Mutating an antibody Fv against dynein light chain

The target, a eukaryotic dynein light chain, had the sequence: MCDRKAVIKNANMSEEMQQDWVECASQALEKYSIEKENAAHIKKEFDNKYKPTWHCIVGRNFGSSVTHETKHFNYFYLGQVAILLFKSG

The starting Fv had the sequences: VH: QVQLQQSGAELVKPGASVKLSCTPSGFTLTDLFMQWVKQRPEQGLEWIGRIIPEFNTIKYDPKFQGKATITADTSSNTAYLQLSSLTSEDTAVYYCASRPIFYDENDLDYYWGQGTTVTVSS VL: DIEMTQSPSSLGVSVGEKVTMSCKSSQNLFDSIKGKNALAWYQQKPGQSPKLLIYWASNRASGVPDRFTGTGSGTDFTLTISSVKAEDLAVYYCQQNYSSTWTFGAGTKLELK

Predicted starting complex, target first:
């Protein structure tokens, strides 16, 4: 299959945080149809549970260059949409 | 535009199980999320649960824990609702409903299947 | 769990009449990320699947006539039909999506006299 359907995981993150990410992303997708609002939900939940400051980007066809704290980075594809989550600061 | 085709009517005996299907056309199941809703004759709508097939994350209304099993098969592009230990209380129309995970908010709609009637009779 | 209470359970109306129906939630439905209330209204005509009318409390779904208006906030919501048409015979359900689950009200049945 040549189509882009796989979730691409590039995680430097604990298993517990990865599970929280999946749950937060599921909740966001359930409620919001706008990528910015999905990002806001995930960031807010992670700031609350794992302390500030997290940053989340949800979108298509973006490049990124970020500096993040060790063990506090996750980058996934959901279909053609990427979700970048990391802590910096 | 999502179109949802549900499986045909079921006439079943108490104690049996039934597996209902919902197949989107024009869309890949992993681009959607799917809701299941029950409606007993001349009664209101009851949310059963939902699945996000790409994540395989499933959530149920507590009333349906143990009664309903929601699954998705991405290879056949079909979502399923299985109902176990059927009783007369399970006689209802069962709807699937869906929208794309990402879409233009100014053009929001939910797409509903035609419903599958399940009749439980001794 | 969030409970949704609709009133009245049924209404008899004449064509051209203005009608209102109430939906109350057991919890505040205001979503701070969206800046709106997570409340939807559905219409179900006899023998048909439900159809979305209103989302985020006051936004009309695609193709919904402007005689349908959603108002309210917090825990109290109203659906108004400004001038009822014969084709509006249906049951109307409110639904919350605040908690990432769905809860429907019991419905308000609109009957034409």
């Amino acid at each position: 299959m040549c189509d882009r359907k796989a979730v691409i995981k590039n995680a430097n993150m604990s298993e517990e945080m990865q599970q929280d990410w999946v749950e937060c992303a599921s909740q966001a997708l359930e409620k919001y149809s706008i990528e910015k609002e999905n990002a806001a939900h995930i960031k807010k939940e992670f700031d609350n549970k794992y302390k500030p400051t997290w940053h989340c980007i949800v979108g298509r066809n973006f490049g990124s260059s970020v500096t993040h704290e060790t063990k506090h980075f996750n980058y996934f594809y959901l279909g053609q949409v990427a979700i970048l989550l990391f802590k910096s600061g | 535009q999502v179109q949802l085709q549900q499986s045909g009517a079921e006439l079943v005996k108490p104690g049996a199980s039934v597996k209902l299907s919902c197949t989107p056309s024009g869309f890949t199941l992993t681009d959607l999320f799917m809701q299941w809703v029950k409606q007993r004759p001349e009664q209101g709508l009851e949310w059963i649960g939902r699945i996000i097939p790409e994540f395989n994350t499933i959530k149920y209304d507590p009333k349906f824990q143990g009664k309903a099993t929601i699954t998705a098969d991405t290879s056949s592009n079909t979502a399923y609702l299985q109902l176990s230990s059927l009783t007369s209380e399970d006689t209802a129309v069962y709807y699937c409903a869906s929208r794309p995970i990402f879409y233009d908010e100014n053009d929001l709609d939910y797409y509903w299947g035609q419903g599958t009637t399940v009749t439980v009779s001794s | 769990d969030i409970e949704m209470t609709q009133s009245p359970s049924s209404l008899g109306v004449s064509v051209g009449e203005k009608v209102t129906m109430s939906c109350k939630s057991s919890q505040n439905l205001f979503d701070s990320i969206k800046g709106k209330n997570a409340l939807a209204w559905y219409q179900q005509k006899p023998g048909q699947s439900p159809k979305l009318l209103i989302y985020w409390a006051s936004n009309r779904a695609s193709g919904v006539p402007d005689r349908f208006t959603g108002t309210g906030s917090g825990t109290d919501f109203t659906l108004t039909i400004s001038s009822v048409k014969a084709e509006d015979l249906a049951v109307y359900y409110c639904q919350q999506n605040y908690s990432s689950t769905w809860t429907f009200g019991a419905g308000t049945k609109l009957e034409l006299k």

The site spanned two target helices, the Tyr32 to Ile34 loop between them, and a hydrophobic patch around strand residues Phe76, Leu78 and Val81. The antibody's heavy chain lay against target Ser26, Leu29, Glu30 and Leu78, and its light chain against Lys31, Tyr32 and Glu37. Numbering is sequential along each chain. All structures and binding outcomes here were computed, and none was measured. Each design was built on and compared with the reference, the best design up to that point.

Heavy-chain F55I with light-chain I33L was predicted to weaken binding. Phe55 had covered target Ala25, Ser26, Leu29 and Leu78, whereas isoleucine reached only Leu78. Leu33 kept target Tyr32, Ala40 and His41 but lost Glu37, so both mutations reduced packing.

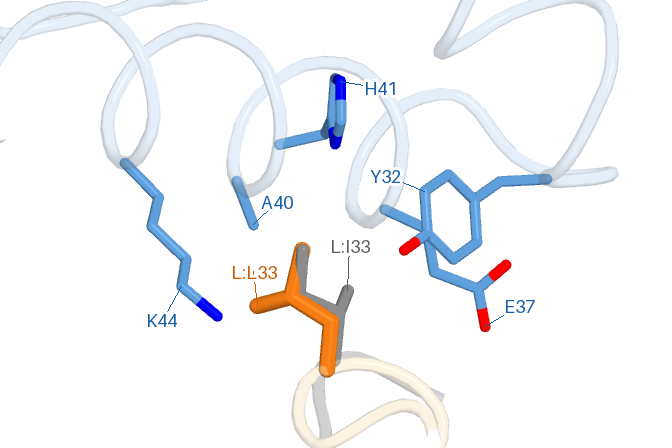
Light-chain I33L near target Tyr32, Glu37, Ala40 and His41, with the old side chain gray, the new one orange and target residues blue. Throughout, dashed lines are the polar contacts of just the one model drawn; the text follows the consensus of the predictions, so the two can differ.

Heavy-chain Y103W with light-chain I33G scored below the reference. Tryptophan rested on target Ser33 as tyrosine had. Glycine, the likelier cause, gave up Ile33's packing on the second helix, and neighboring light-chain Ser32 lost its hydrogen bond to target Lys44.

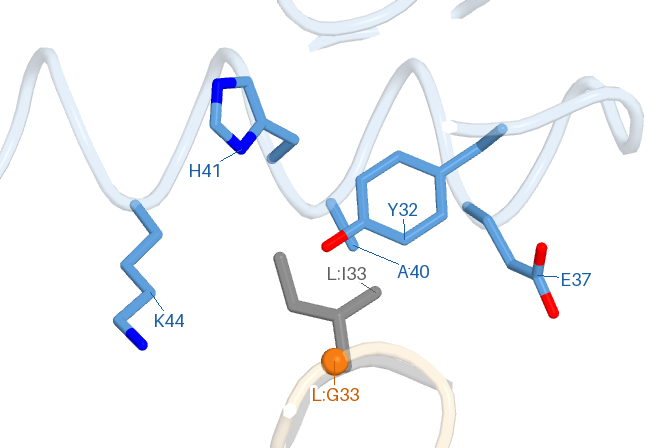
Light-chain I33G near target Tyr32, His41 and Lys44.

Heavy-chain R50Q with light-chain I33F brought a large predicted loss. The complex could not be modelled reliably. Neutral glutamine could not reproduce Arg50's salt bridge to target Glu30, although the bulkier Phe33 may also have contributed.

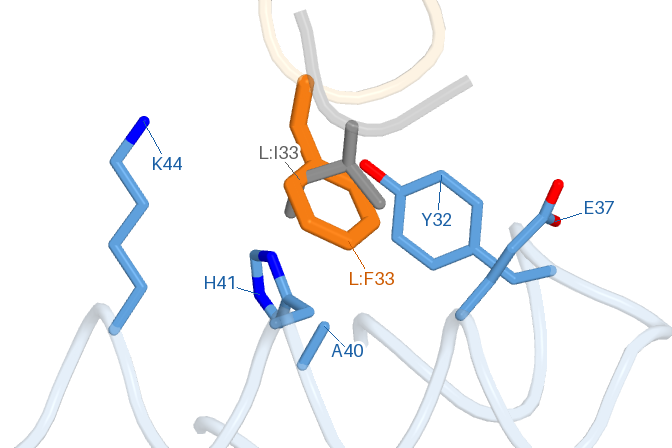
Light-chain I33F near target Tyr32, Glu37 and His41.

Heavy-chain D31Y/F33Y with light-chain K34F was predicted to diminish binding sharply. No dependable structure emerged. The two heavy-chain residues had made little contact, but Lys34 had paired with target Glu37, an acid that phenylalanine cannot complement.

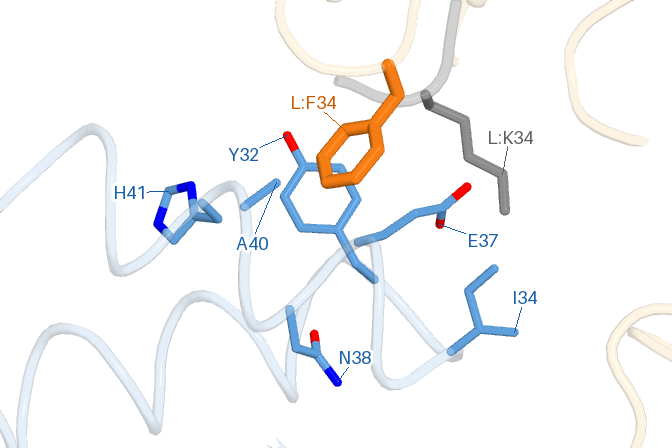
Light-chain K34F near target Tyr32 and Glu37.

Heavy-chain F55Y/R99D with light-chain S100N was far inferior by the score. The binding geometry was again uncertain. Arg99 had donated hydrogen bonds to the backbone of target Leu29 and Glu30; aspartate could not, and was probably repelled by Glu30. The added hydroxyl at 55 and the change to peripheral Ser100 could not be judged separately.

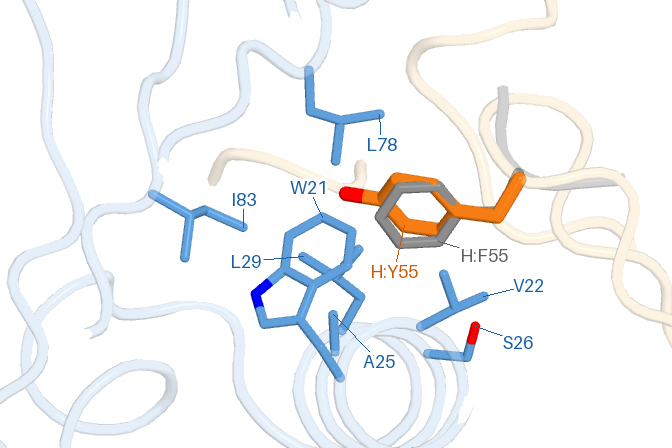
Heavy-chain F55Y, laid onto the earlier design's pose, near target Ala25, Ser26, Leu29 and Leu78.

Light-chain Y98E/W102R was predicted to strengthen binding. Glu98 kept the backbone hydrogen bond to target Lys31 and added a salt bridge to it. Arg102 formed another with target Glu30, which tryptophan had only grazed. Matching these adjacent, opposite charges probably explained the gain, and the design became the reference.

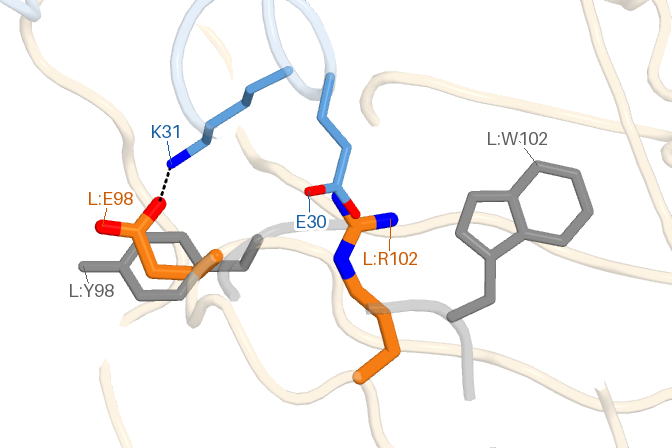
Light-chain Y98E/W102R near target Glu30 and Lys31.

Heavy-chain E54L/F102I with light-chain N97T left predicted binding about the same. Leu54 met target Leu78 as glutamate had, Ile102 kept Val81 but lost Leu29 and Leu78, and Thr97 stayed peripheral. A more hydrophobic residue at 54 may have offset the lost packing. The reference was retained.

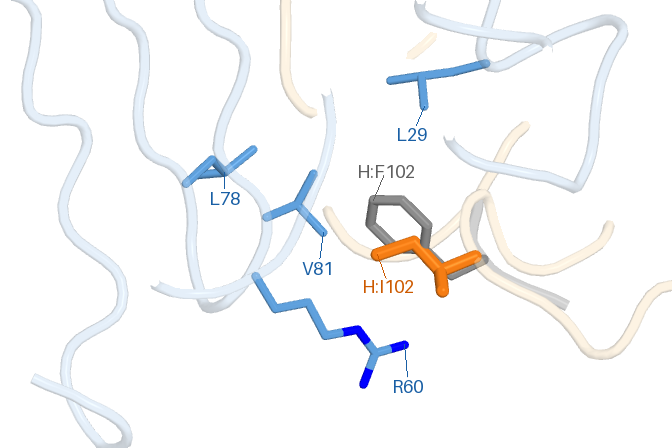
Heavy-chain F102I near target Leu29, Leu78 and Val81.

Heavy-chain E54L/I101L scored level with the reference. Leu54 reached target Phe76 as well as Leu78, and Leu101 stayed on Leu29. Heavy-chain Lys59 took over a salt bridge to target Glu23 from Arg50, while Phe55 left target Ser26. Gains and losses seemed to cancel, and the pair was not carried into the next design.

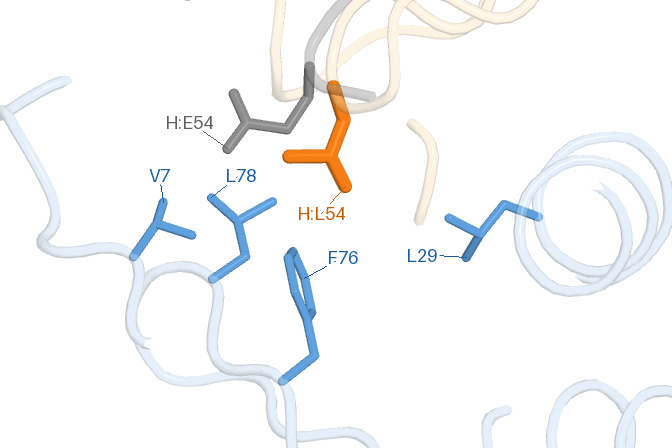
Heavy-chain E54L near target Phe76 and Leu78.

Light-chain I33Q/S100Y gave a predicted loss. Gln33 hydrogen-bonded to the backbone of target Glu37 but no longer packed against Glu37 or Ala40, and Tyr100 settled on target Glu30. The new contacts apparently did not repay the lost nonpolar fit.

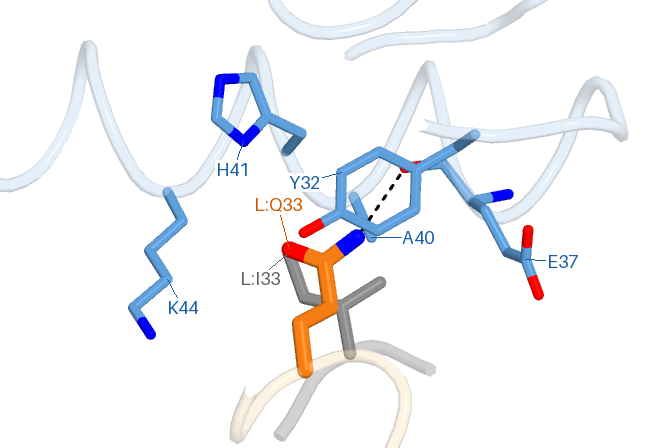
Light-chain I33Q near target Tyr32, Glu37, Ala40 and His41.

Heavy-chain F33Y/E105H with light-chain I33F scored far below the reference. Both new aromatics at position 33 kept their predecessors' partners. His105 traded a hydrogen bond to target Ser33 for contact with Ile34, removing a repulsion with Glu37. Heavy-chain Arg50 lost its Glu23 bridge, and both it and light-chain Arg102 lost packing on target Glu30, but the contacts did not clearly explain so large a drop.

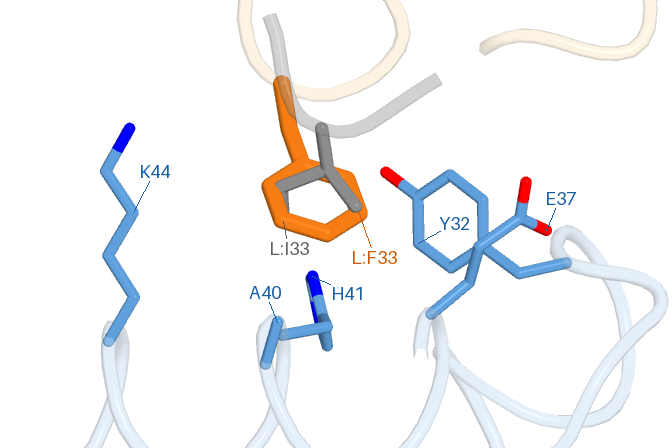
Light-chain I33F near target Tyr32, Glu37, Ala40 and His41.

Heavy-chain R50F/R99G was predicted to weaken binding greatly. No trustworthy complex was obtained. The mutations removed Arg50's salt bridges to target Glu23 and Glu30 and Arg99's hydrogen bonds to the backbone of the same helix, leaving no charge or side-chain donor in their place.

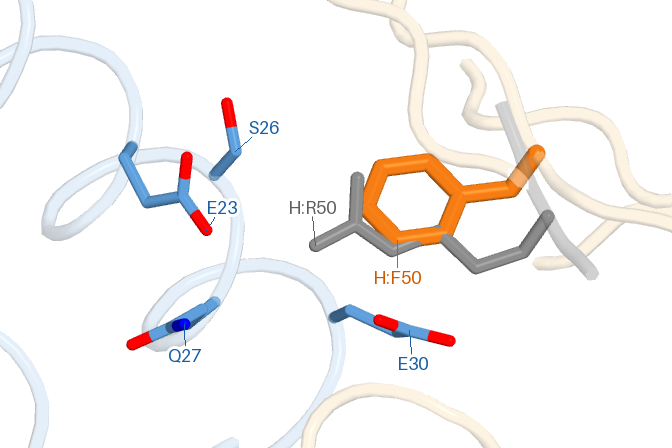
Heavy-chain R50F near target Glu23 and Glu30.

Heavy-chain T28D with light-chain K34Q was inferior by the score. Position 28 made little contact in either form. Gln34 lost the salt bridge to target Glu37 and most of the packing on Tyr32, suggesting that polarity alone could not replace lysine's charge and reach.

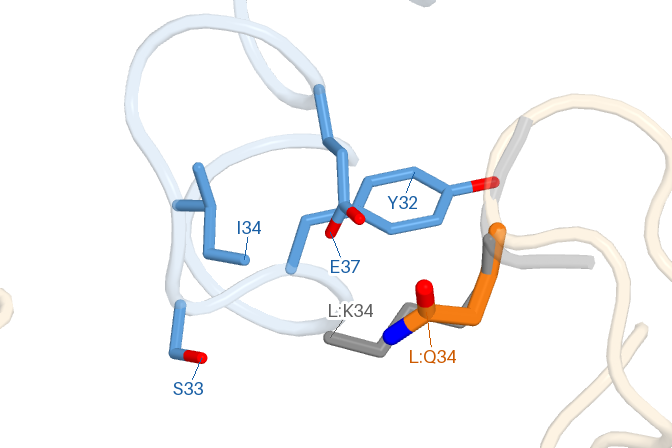
Light-chain K34Q near target Tyr32 and Glu37.

Heavy-chain I101D/E105G was predicted to diminish binding. Gly105 still hydrogen-bonded to target Ser33, now through its backbone. Asp101 abandoned target Leu29, and heavy-chain Phe102 lost target Leu78. A charge beside this hydrophobic patch was the more probable cause.

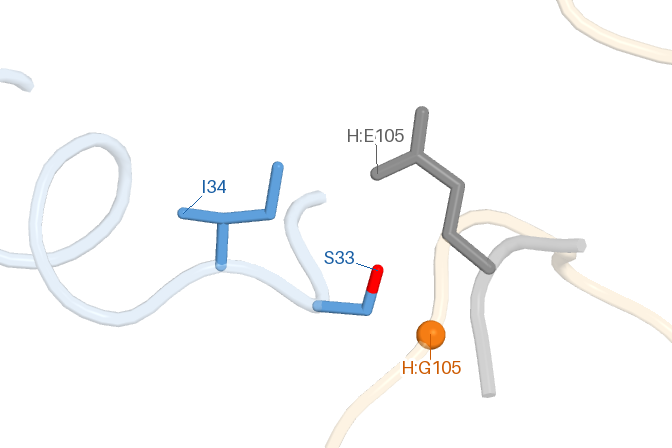
Heavy-chain E105G near target Ser33 and Ile34.

Heavy-chain F55L/F102I/Y103T scored above the reference. Leu55 kept target Ser26, Phe76 and Leu78 but covered less of the first helix, Ile102 kept only Val81, and Thr103 made no lasting contact. Elsewhere, heavy-chain Phe33 reached target Leu29, and heavy-chain Leu108 reached Tyr32 and Ser33. Smaller side chains may have let the loops settle differently, though the contacts left the gain largely unexplained. This design became the reference.

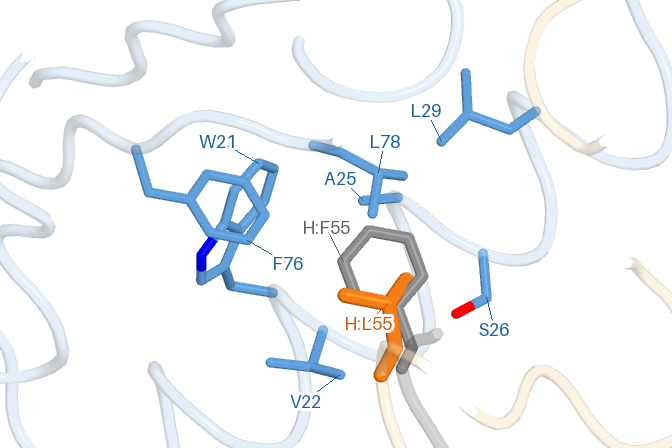
Heavy-chain F55L near target Ser26, Phe76 and Leu78.

Heavy-chain E54L/I101L, made on this new background, was predicted to boost binding. The Fv shifted on the target: Leu54 spread over target Phe76, Leu78 and Val81, Leu101 met Leu29 where isoleucine had met Leu78, and Leu55 reached Trp21. The same pair had been neutral earlier, so its benefit apparently depended on the smaller side chains nearby. Both mutations entered the reference.

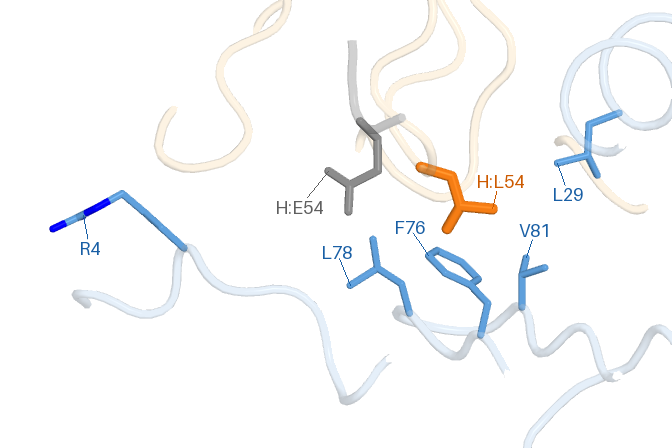
Heavy-chain E54L near target Phe76, Leu78 and Val81.

Heavy-chain R50G/R99S produced a large predicted loss. Neither short residue held on to the target, so Arg50's salt bridge to Glu30 and Arg99's hydrogen bonds to the Leu29 and Glu30 backbone disappeared. Heavy-chain Leu54 also lost target Phe76 and Val81. A substitute bridge from heavy-chain Lys59 to Glu30 evidently did not compensate.

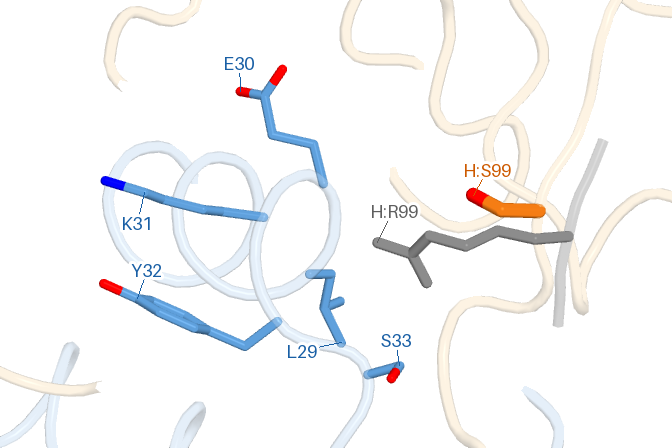
Heavy-chain R99S near target Leu29 and Glu30.

The best design therefore combined heavy-chain E54L/F55L/I101L/F102I/Y103T with light-chain Y98E/W102R. It scored far above the starting Fv, and its interface was predicted with confidence.

Its sequences were: VH: QVQLQQSGAELVKPGASVKLSCTPSGFTLTDLFMQWVKQRPEQGLEWIGRIIPLLNTIKYDPKFQGKATITADTSSNTAYLQLSSLTSEDTAVYYCASRPLITDENDLDYYWGQGTTVTVSS VL: DIEMTQSPSSLGVSVGEKVTMSCKSSQNLFDSIKGKNALAWYQQKPGQSPKLLIYWASNRASGVPDRFTGTGSGTDFTLTISSVKAEDLAVYYCQQNESSTRTFGAGTKLELK

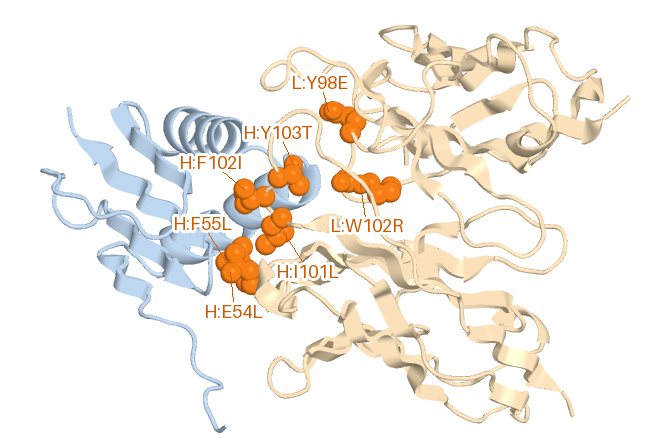
The whole final complex, with the target pale blue, the Fv pale orange and side chains that differ from the start as orange spheres.

The predictions favored a binder that surrounded target Glu30 with positive charge and hydrogen-bond donors: heavy-chain Arg50 for its side chain, and heavy-chain Arg99 and light-chain Arg102 for the backbone there. Target Lys31 was best met by acids, light-chain Asp31 and Glu98, and target Glu37 by light-chain Lys34. Light-chain Ile33 supplied a branched nonpolar side chain against target Tyr32, Ala40 and His41. The hydrophobic surface of target Trp21, Leu29, Phe76, Leu78 and Val81 favored leucines at heavy-chain 54, 55 and 101, accompanied by the compact Ile102 and by Thr103, which in the best design hydrogen-bonded to target Ser33.

The predictions argued most strongly against replacing heavy-chain Arg50 or Arg99. They also disfavored neutralizing light-chain Lys34, exchanging light-chain Ile33, and placing an acid at heavy-chain 101; both designs with heavy-chain F33Y fared badly as well. Because every design carried several mutations, these preferences were inferred from combinations, and none was established for a single residue.